# Editing a minibinder against an Rrf2 family regulator

Our target is an Rrf2 family transcriptional regulator from Planctomycetota.

Here is its sequence: MKFSTRVRYGSRAMVDLALHRSDGPVSLQVLADEQQIPERYLAKIIQDLRRSGLIRSVRGAHGGYALNRRPEETTLLDVWEALEGPLCPVECLEADSGCAMQAECVTRDVWDRIALAMAQVLKSASLAGLVRRHRQKVG

And here is our starting minibinder: GNEEEEEELMEKLEKMMKKAKKKIKKAGPKKRKKIKKKVFDIIADKADPVMGDEGWDIAMEMFLEL

Computed backbone of the complex, before any changes:
């Protein structure tokens, strides 16, 4: 399974905002420069993160973006769902309406277990925890 | 439908990438950054109407190749 560029760079942006939390809001340009991605691409990601309530915009000369929740309360599962929608490793985990092979779909249980395992891993990864790990590697 | 339109778009983008890589190889560091940004913007603008969010992801994947 390959994670999208949206999830990869959206997650890095969220960790970056968490690292800057005590320094105030971070401009789109600074985030794009630190993540080394095109500003327009990051703008698309930021729009979704803002719409989901994970970040907020701050106006003014020292404005930009900031986390809208505490880093301890924000997980990579929250980021994933903001950018990709509900966690579903395969399309067949959606509602079972229209599935003619429901009684014979012996693999559905496996996909359900994989989705749960992914969600559990992502939910365990708080921004606060990732910031601590980052600082240990840099320190 | 849109599959044919997507295939035509991808062929055009691949040609643009080939030309862009040649230009970047001959450019200095500052000009290289400008070319990469310009190429990303063009790819994103062409791909968005045809492919939406997937088009932006493709533009980013192509940017990373430059």
């Amino acid at each position: 399974m390959k994670f999208s560029t949206r999830v990869r760079y959206g997650s890095r942006a969220m960790v970056d905002l968490a690292l800057h939390r005590s320094d105030g809001p971070v401009s789109l340009q600074v985030l794009a420069d630190e993540q080394q991605i095109p500003e327009r691409y990051l703008a698309k990601i930021i729009q979704d993160l803002r719409r989901s309530g994970l970040i907020r915009s701050v106006r003014g000369a020292h404005g930009g973006y900031a986390l809208n929740r505490r880093p301890e309360e924000t997980t990579l599962l929250d980021v994933w769902e903001a950018l990709e929608g509900p966690l579903c490793p395969v399309e067949c985990l959606e509602a079972d309406s229209g599935c003619a092979m429901q009684a014979e779909c012996v693999t559905r249980d496996v996909w359900d277990r994989i989705a749960l395992a992914m969600a559990q891993v992502l939910k365990s990864a708080s921004l606060a925890g990732l910031v601590r790990r980052h600082r240990q590697k840099v320190g | 439908g849109n599959e044919e339109e997507e295939e035509e778009l991808m062929e055009k983008l691949e040609k643009m990438m080939k030309k862009a890589k040649k230009k970047i190889k001959k450019a200095g560091p500052k000009k290289r950054k400008k070319i990469k940004k310009k190429v990303f913007d063009i790819i994103a603008d062409k791909a968005d109407p045809v492919m939406g969010d997937e088009g932006w992801d493709i533009a980013m994947e192509m940017f990373l190749e430059l």

None of these binders has been made or tested, so every structure and binding effect is a prediction.

## F40Y/F63L

The starting design is our first template, the sequence we edit and compare against. Binder F40, in helix 2, rests against target P38 and Y41, while binder F63, in helix 3, meets the same proline.

F40Y/F63L is worth a look, because it is predicted to impair binding severely. No reliable bound arrangement emerges. The proline may prefer plain phenyl rings beside it, but we cannot separate the two edits.

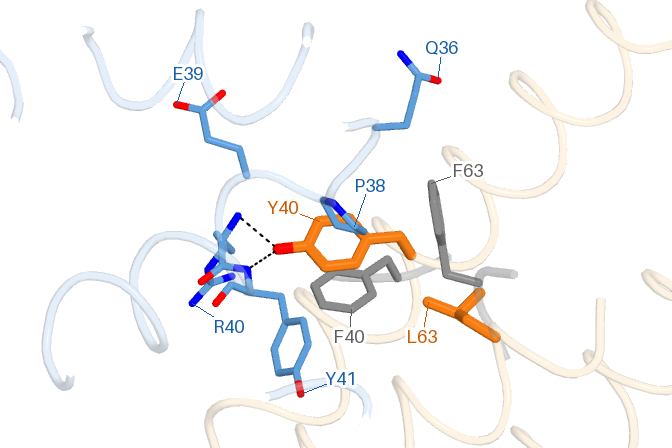
F40Y/F63L near target P38 and Y41, with old side chains in gray, new ones in orange and target residues in blue. These views use one predicted model apiece and draw its polar contacts as dashes; the text goes by what most predictions agree on, which may be fewer bonds.

## D45E

Binder D45, in helix 2, forms a salt bridge with target R40. Glutamate keeps the charge and adds one methylene.

In simulations of the complex, the D45E variant is predicted to bind far less favorably than the template. Its placement becomes uncertain, leaving us no contacts to explain why so modest an edit costs so much.

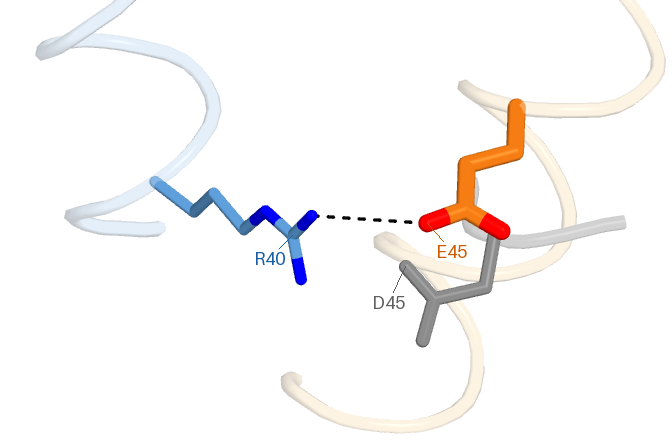
D45E beside target R40.

## F40L/M60K

Binder M60, in helix 3, nestles among target T5, Y9, I37, P38 and Y41. It becomes lysine, while binder F40, on target P38 and Y41, becomes leucine.

When F40L/M60K is introduced into the template, predicted binding is greatly weakened, with no convincing complex. Burying a charge among largely nonpolar groups is a plausible cause, though losing the aromatic ring may also contribute.

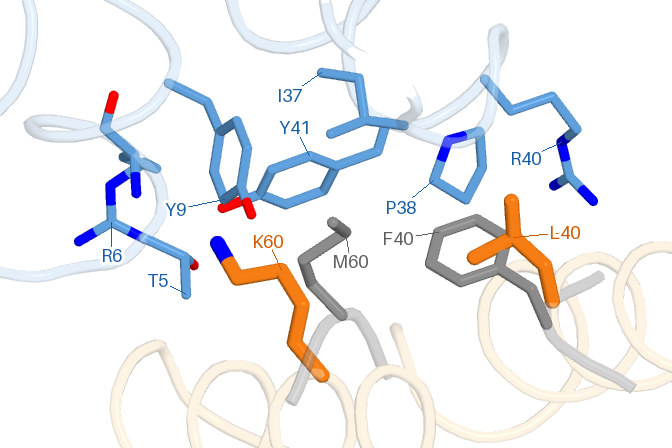
F40L/M60K laid onto the template's pose, near target T5, Y9, I37, P38 and Y41.

## F40Y/E61K

Here we add a hydroxyl to binder F40, next to target P38 and Y41, and reverse the charge of binder E61. That helix 3 glutamate touches target T5 and pairs with target R8.

F40Y/E61K deserves attention, because it sharply impairs modelled binding. The binder finds no clear position. Lysine might repel the target arginine, but the tyrosine could equally be responsible.

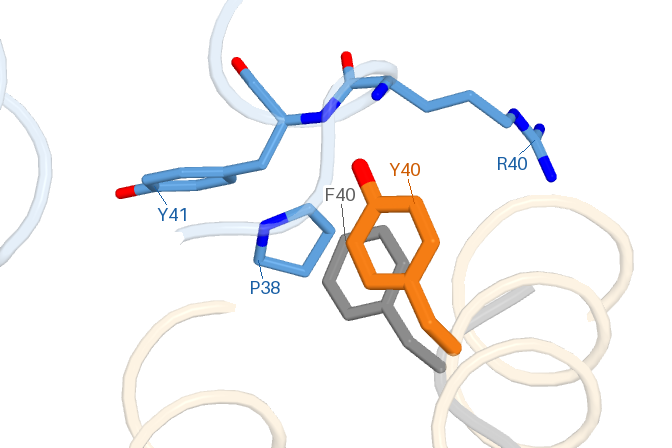
F40Y laid onto the template's pose, with target P38, R40 and Y41.

## D57N

Binder D57, in helix 3, lies against target R6, forms a salt bridge with it, and hydrogen bonds to target Y41. Asparagine has nearly the same shape without the charge.

In the computed complex, the D57N variant binds much less favorably than the template, and its geometry is unreliable. This single edit suggests that the carboxylate matters, whether for its charge or as a hydrogen bond acceptor.

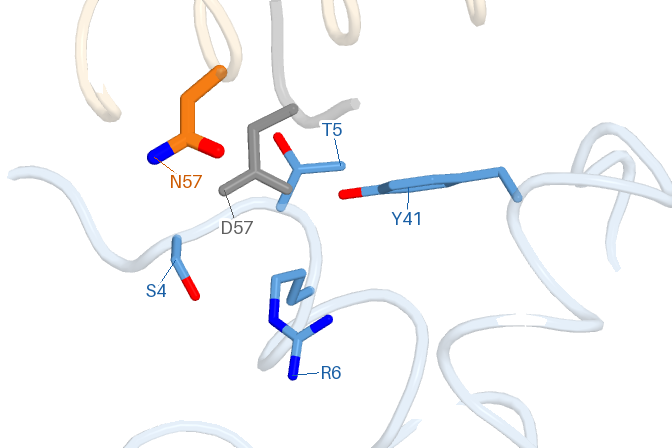
D57N with target S4, T5, R6 and Y41.

## F40Y/E54H

Now tyrosine at binder F40, the neighbor of target P38 and Y41, comes with histidine at binder E54, a helix 3 residue that only grazes target R6.

When F40Y/E54H enters the template, predicted binding falls steeply, and no dependable interface forms. All three variants containing F40Y fare alike. We may suspect that the hydroxyl fits poorly, although we have not seen it alone.

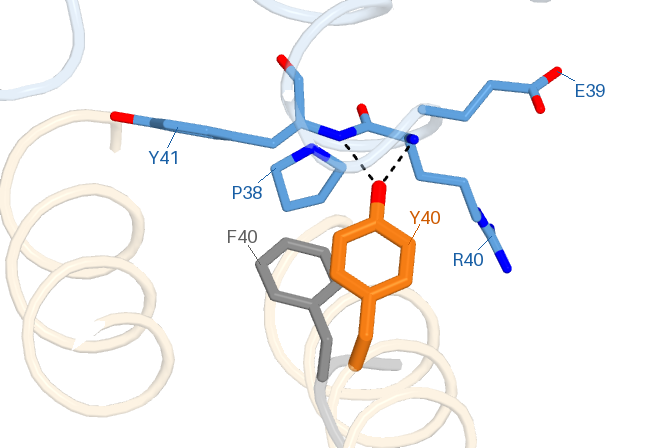
F40Y beside target P38, E39, R40 and Y41.

## D45W

Let's return to binder D45 and its salt bridge with target R40, this time substituting a bulky, neutral tryptophan.

D45W is worth a look, because it leaves predicted binding about where it was. The tryptophan makes no lasting target contact, and we keep the template. Apparently this salt bridge is dispensable, perhaps because binder D41 also pairs with target R40. Losing the bridge is therefore unlikely to explain D45E.

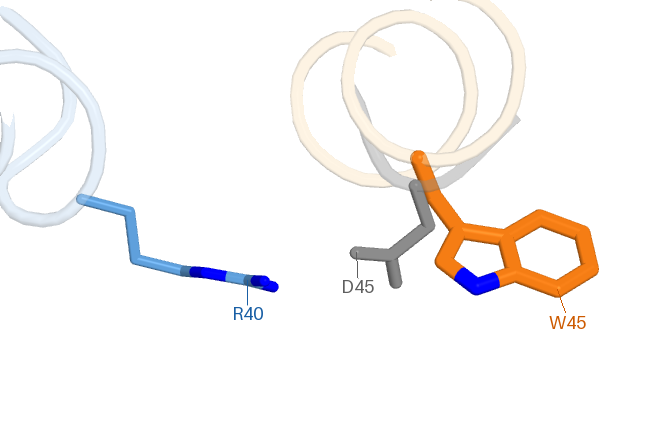
D45W beside target R40.

## E61P

Binder E61, which contacts target T5 and pairs with target R8, now becomes proline.

In simulations, the E61P variant is predicted to bind far less favorably than the template and cannot be placed with confidence. Proline lacks the backbone hydrogen that a helix needs, so beyond removing a salt bridge, it may distort helix 3 right beside binder M60.

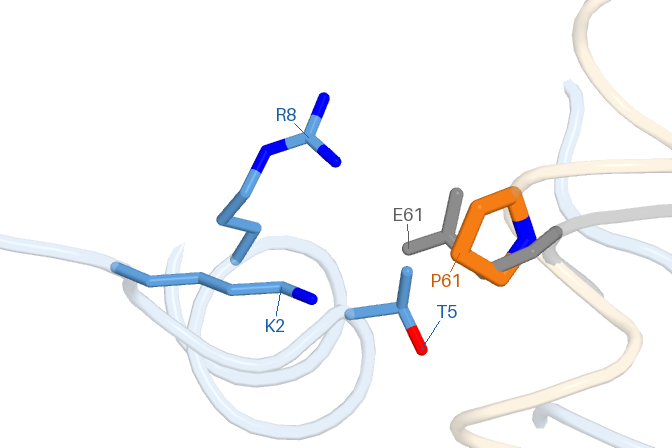
E61P with target K2, T5 and R8.

## M60F

Next we exchange flexible binder M60, surrounded by target T5, Y9, I37, P38 and Y41, for phenylalanine.

When M60F is introduced into the template, predicted binding improves, and this variant becomes our template. The ring touches the same target residues, although binder W56 loses contact with target Y41. A larger, more rigid nonpolar side chain probably fills this site better, which also fits the poor showing of the variant with lysine here.

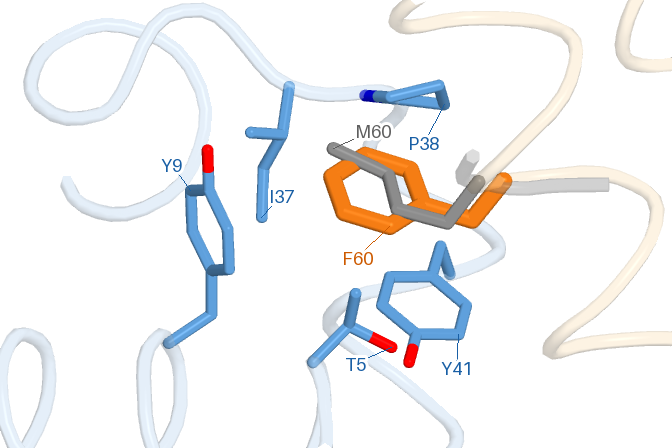
M60F among target T5, Y9, I37, P38 and Y41.

## M16I

Binder M16 sits in helix 1 and has no regular contact with the target. Isoleucine keeps it nonpolar but adds a branch.

M16I merits a moment, because it hardly moves computed binding. Isoleucine does not engage the target either, which probably explains the indifference. The template keeps methionine.

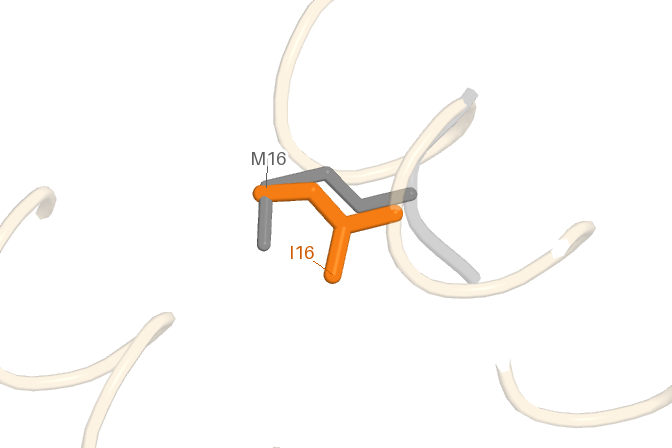
M16I, with no target residue near enough to draw.

## E61A/F63Y

In the current template, binder E61 only brushes target T5, and binder F63 leans on target P38. We shorten the first and add a hydroxyl to the second.

In the modelled complex, the E61A/F63Y variant binds less favorably than the template. Alanine loses touch with the target, while tyrosine stays on target P38 and hydrogen bonds to the backbone of target Q36. That bond may not repay the cost of taking the hydroxyl out of water, or the glutamate may be missed.

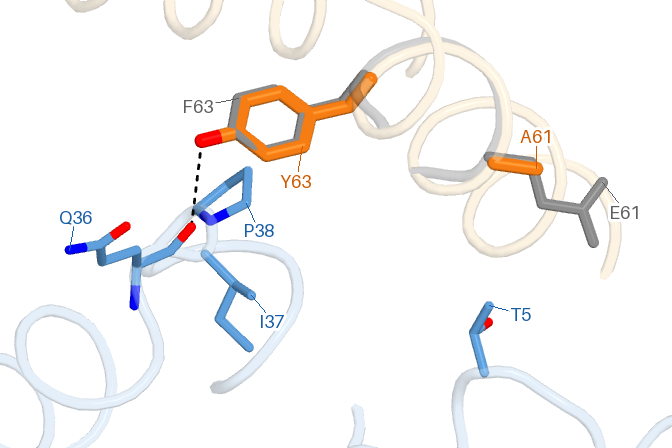
E61A/F63Y with target T5, Q36, I37 and P38.

## E11A/K37H

These edits replace two charged binder residues, E11 in helix 1 and K37 in helix 2. Neither consistently reaches the target.

When E11A/K37H goes into the template, predicted binding is improved, and we carry both edits forward. Alanine stays off the interface, while binder H37 lightly touches target I37 and P38. Its ring may extend the packing around the proline, but the contact is faint and neither edit is isolated.

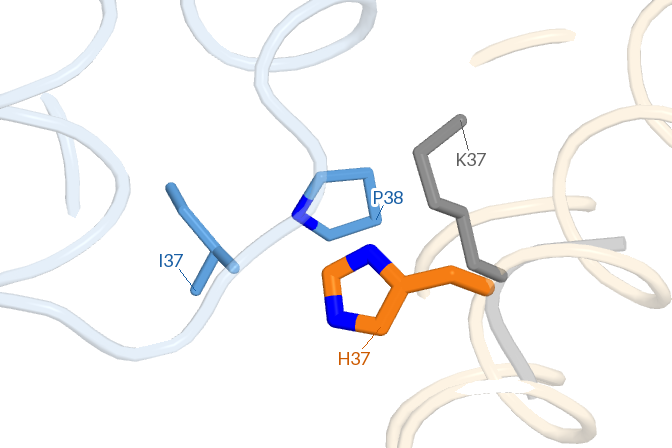
K37H on the binder beside target I37 and P38.

## F60I/F63Y

Both phenylalanines in helix 3 change here. Binder F60 contacts target T5, Y9, I37, P38 and Y41, and binder F63 now covers target I37 and P38.

F60I/F63Y is worth examining, because it impairs predicted binding. Tyrosine keeps the same partners, but isoleucine no longer reaches target Y9 or P38. The smaller side chain probably underfills the site. Notice, though, that both variants containing F63Y lose ground, so it may share the blame.

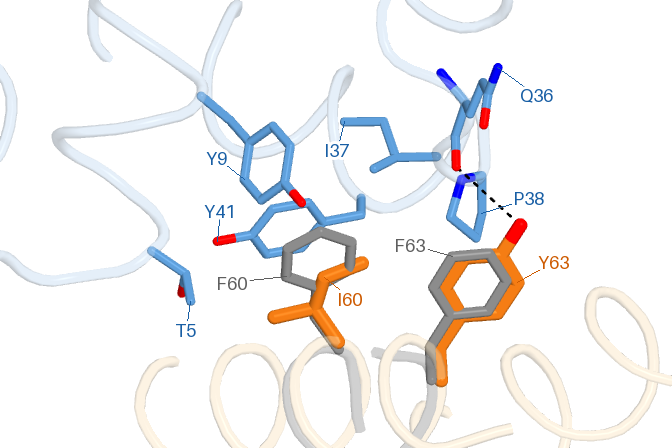
F60I/F63Y among target T5, Y9, I37, P38 and Y41.

## K36R/I43H

Binder K36 and I43 both lie in helix 2, without persistent target contacts. One edit preserves a positive charge, and the other adds polarity.

In simulations of the complex, the K36R/I43H variant is predicted to bind more favorably than the template and takes its place. Neither new residue settles against the target, so the contacts do not explain the gain.

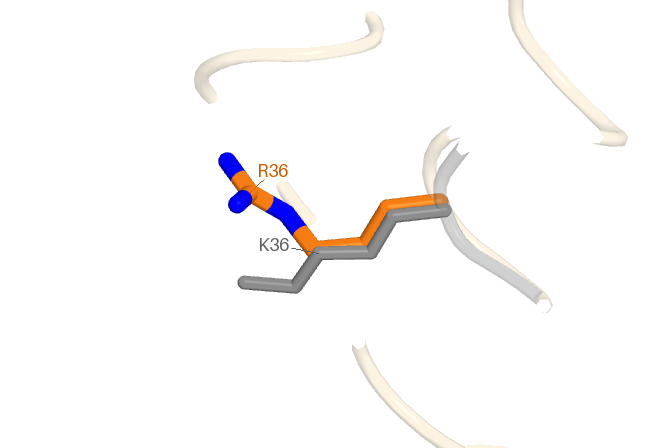
K36R, with no target residue close enough to show.

## W56E/F63L

Binder W56, in helix 3, lies against target R40 and K44, while binder F63 sits on target I37 and P38. We replace both aromatic side chains.

When W56E/F63L is introduced, predicted binding is greatly weakened, and no well-defined complex remains. Glutamate might seem a natural partner for two basic residues, but their long side chains may be better served by tryptophan's broad face. The leucine could contribute too.

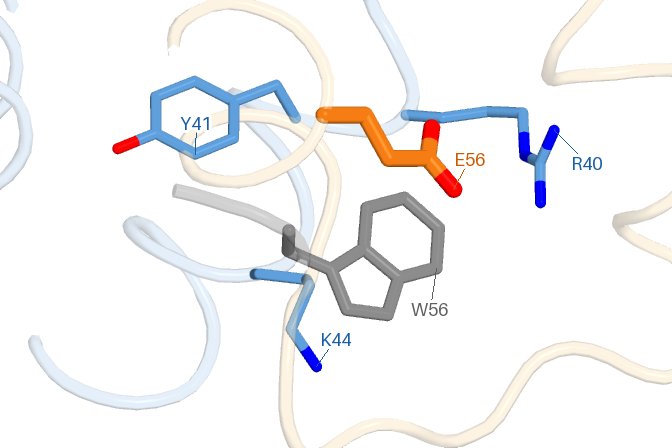
W56E laid onto the template's pose, with target R40, Y41 and K44.

## L64K

Binder L64, near the end of helix 3, rests on target Y9. Lysine puts a positive charge there.

L64K is worth a look, because it badly impairs modelled binding. The lysine gives up that packing and sits near target R8, so repulsion probably compounds the loss of a nonpolar contact. Elsewhere, binder W56 regains target Y41 and binder D57 recovers a salt bridge with target R6, but these do not compensate.

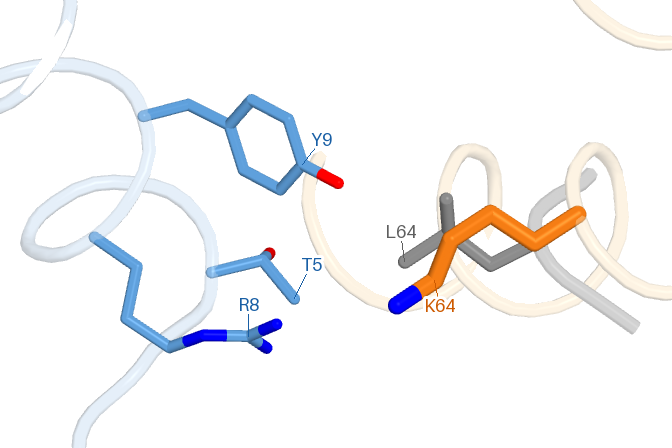
L64K near target T5, R8 and Y9.

## F40K

Now binder F40, still against target P38 and Y41, changes on its own to lysine.

In simulations, the F40K variant is predicted to bind far less favorably than the template, with no trustworthy placement. A flexible, charged chain is presumably a poor substitute for a flat ring against proline and tyrosine.

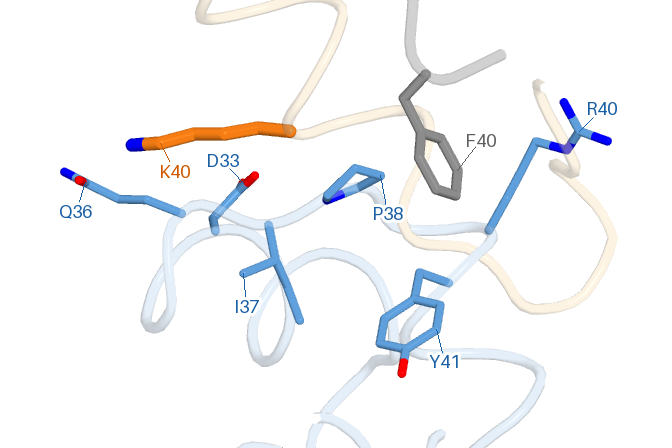
F40K laid onto the template's pose, near target I37, P38, R40 and Y41.

## F40I/D41Q

This variant edits neighbors in helix 2. Binder F40 contacts target P38 and Y41, and binder D41 forms a salt bridge with target R40.

When F40I/D41Q is introduced into the template, predicted binding drops sharply, and the binder's position is unresolved. Isoleucine may lack the necessary shape, and glutamine cannot form a salt bridge. Either change could account for the result.

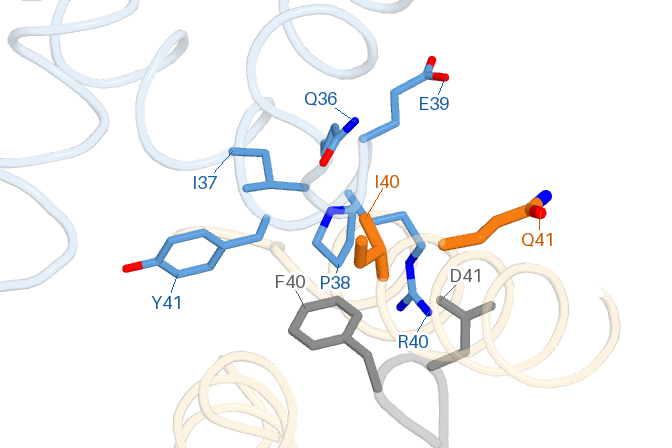
F40I/D41Q with target P38, R40 and Y41.

## E11A/K36R/K37H/I43H/M60F

These are the edits we carry to the end. Together they give our best design, with a confidently modelled interface and far better predicted binding than the start.

Its sequence is: GNEEEEEELMAKLEKMMKKAKKKIKKAGPKKRKKIRHKVFDIHADKADPVMGDEGWDIAFEMFLEL

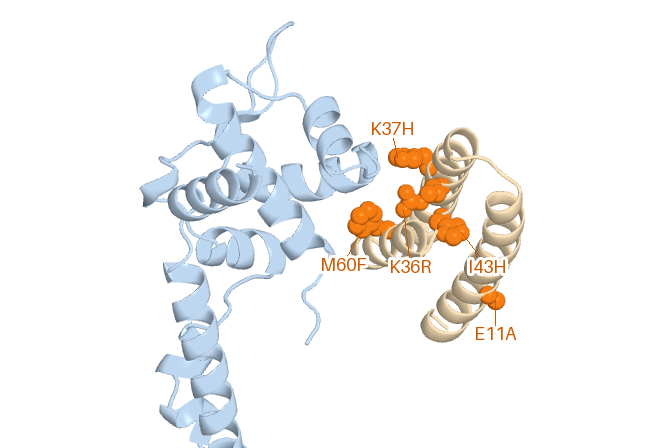
The whole final complex, with the target in pale blue, the binder in pale orange and side chains that differ from the start as orange spheres.

So what does this target want? The predictions favor nonpolar rings around target I37, P38 and Y41, supplied by binder F40, F60 and F63. At binder position 60, which also reaches target T5 and Y9, phenylalanine outperforms methionine directly. Every variant replacing binder F40 or F63 fares worse, though only F40K isolates such an edit. Binder H37 joins the packing on target P38, and nonpolar binder L64 covers target Y9.

Around that patch, the predictions favor acidic partners for the target's basic residues. Binder D57 has the clearest support, lying against target R6 and hydrogen bonding to target Y41. Binder D53 pairs with target K44, binder D41 and D45 pair with target R40, and the broad ring of binder W56 spans both of those basic residues. Binder position 45 remains a puzzle, tolerating tryptophan but not glutamate.

Finally, the predictions argue against lysine in the nonpolar patch or near target R8, against neutralizing binder D57, and against proline within helix 3. They also counsel caution with tyrosine in place of the binder's interface phenylalanines, even when it offers a new hydrogen bond.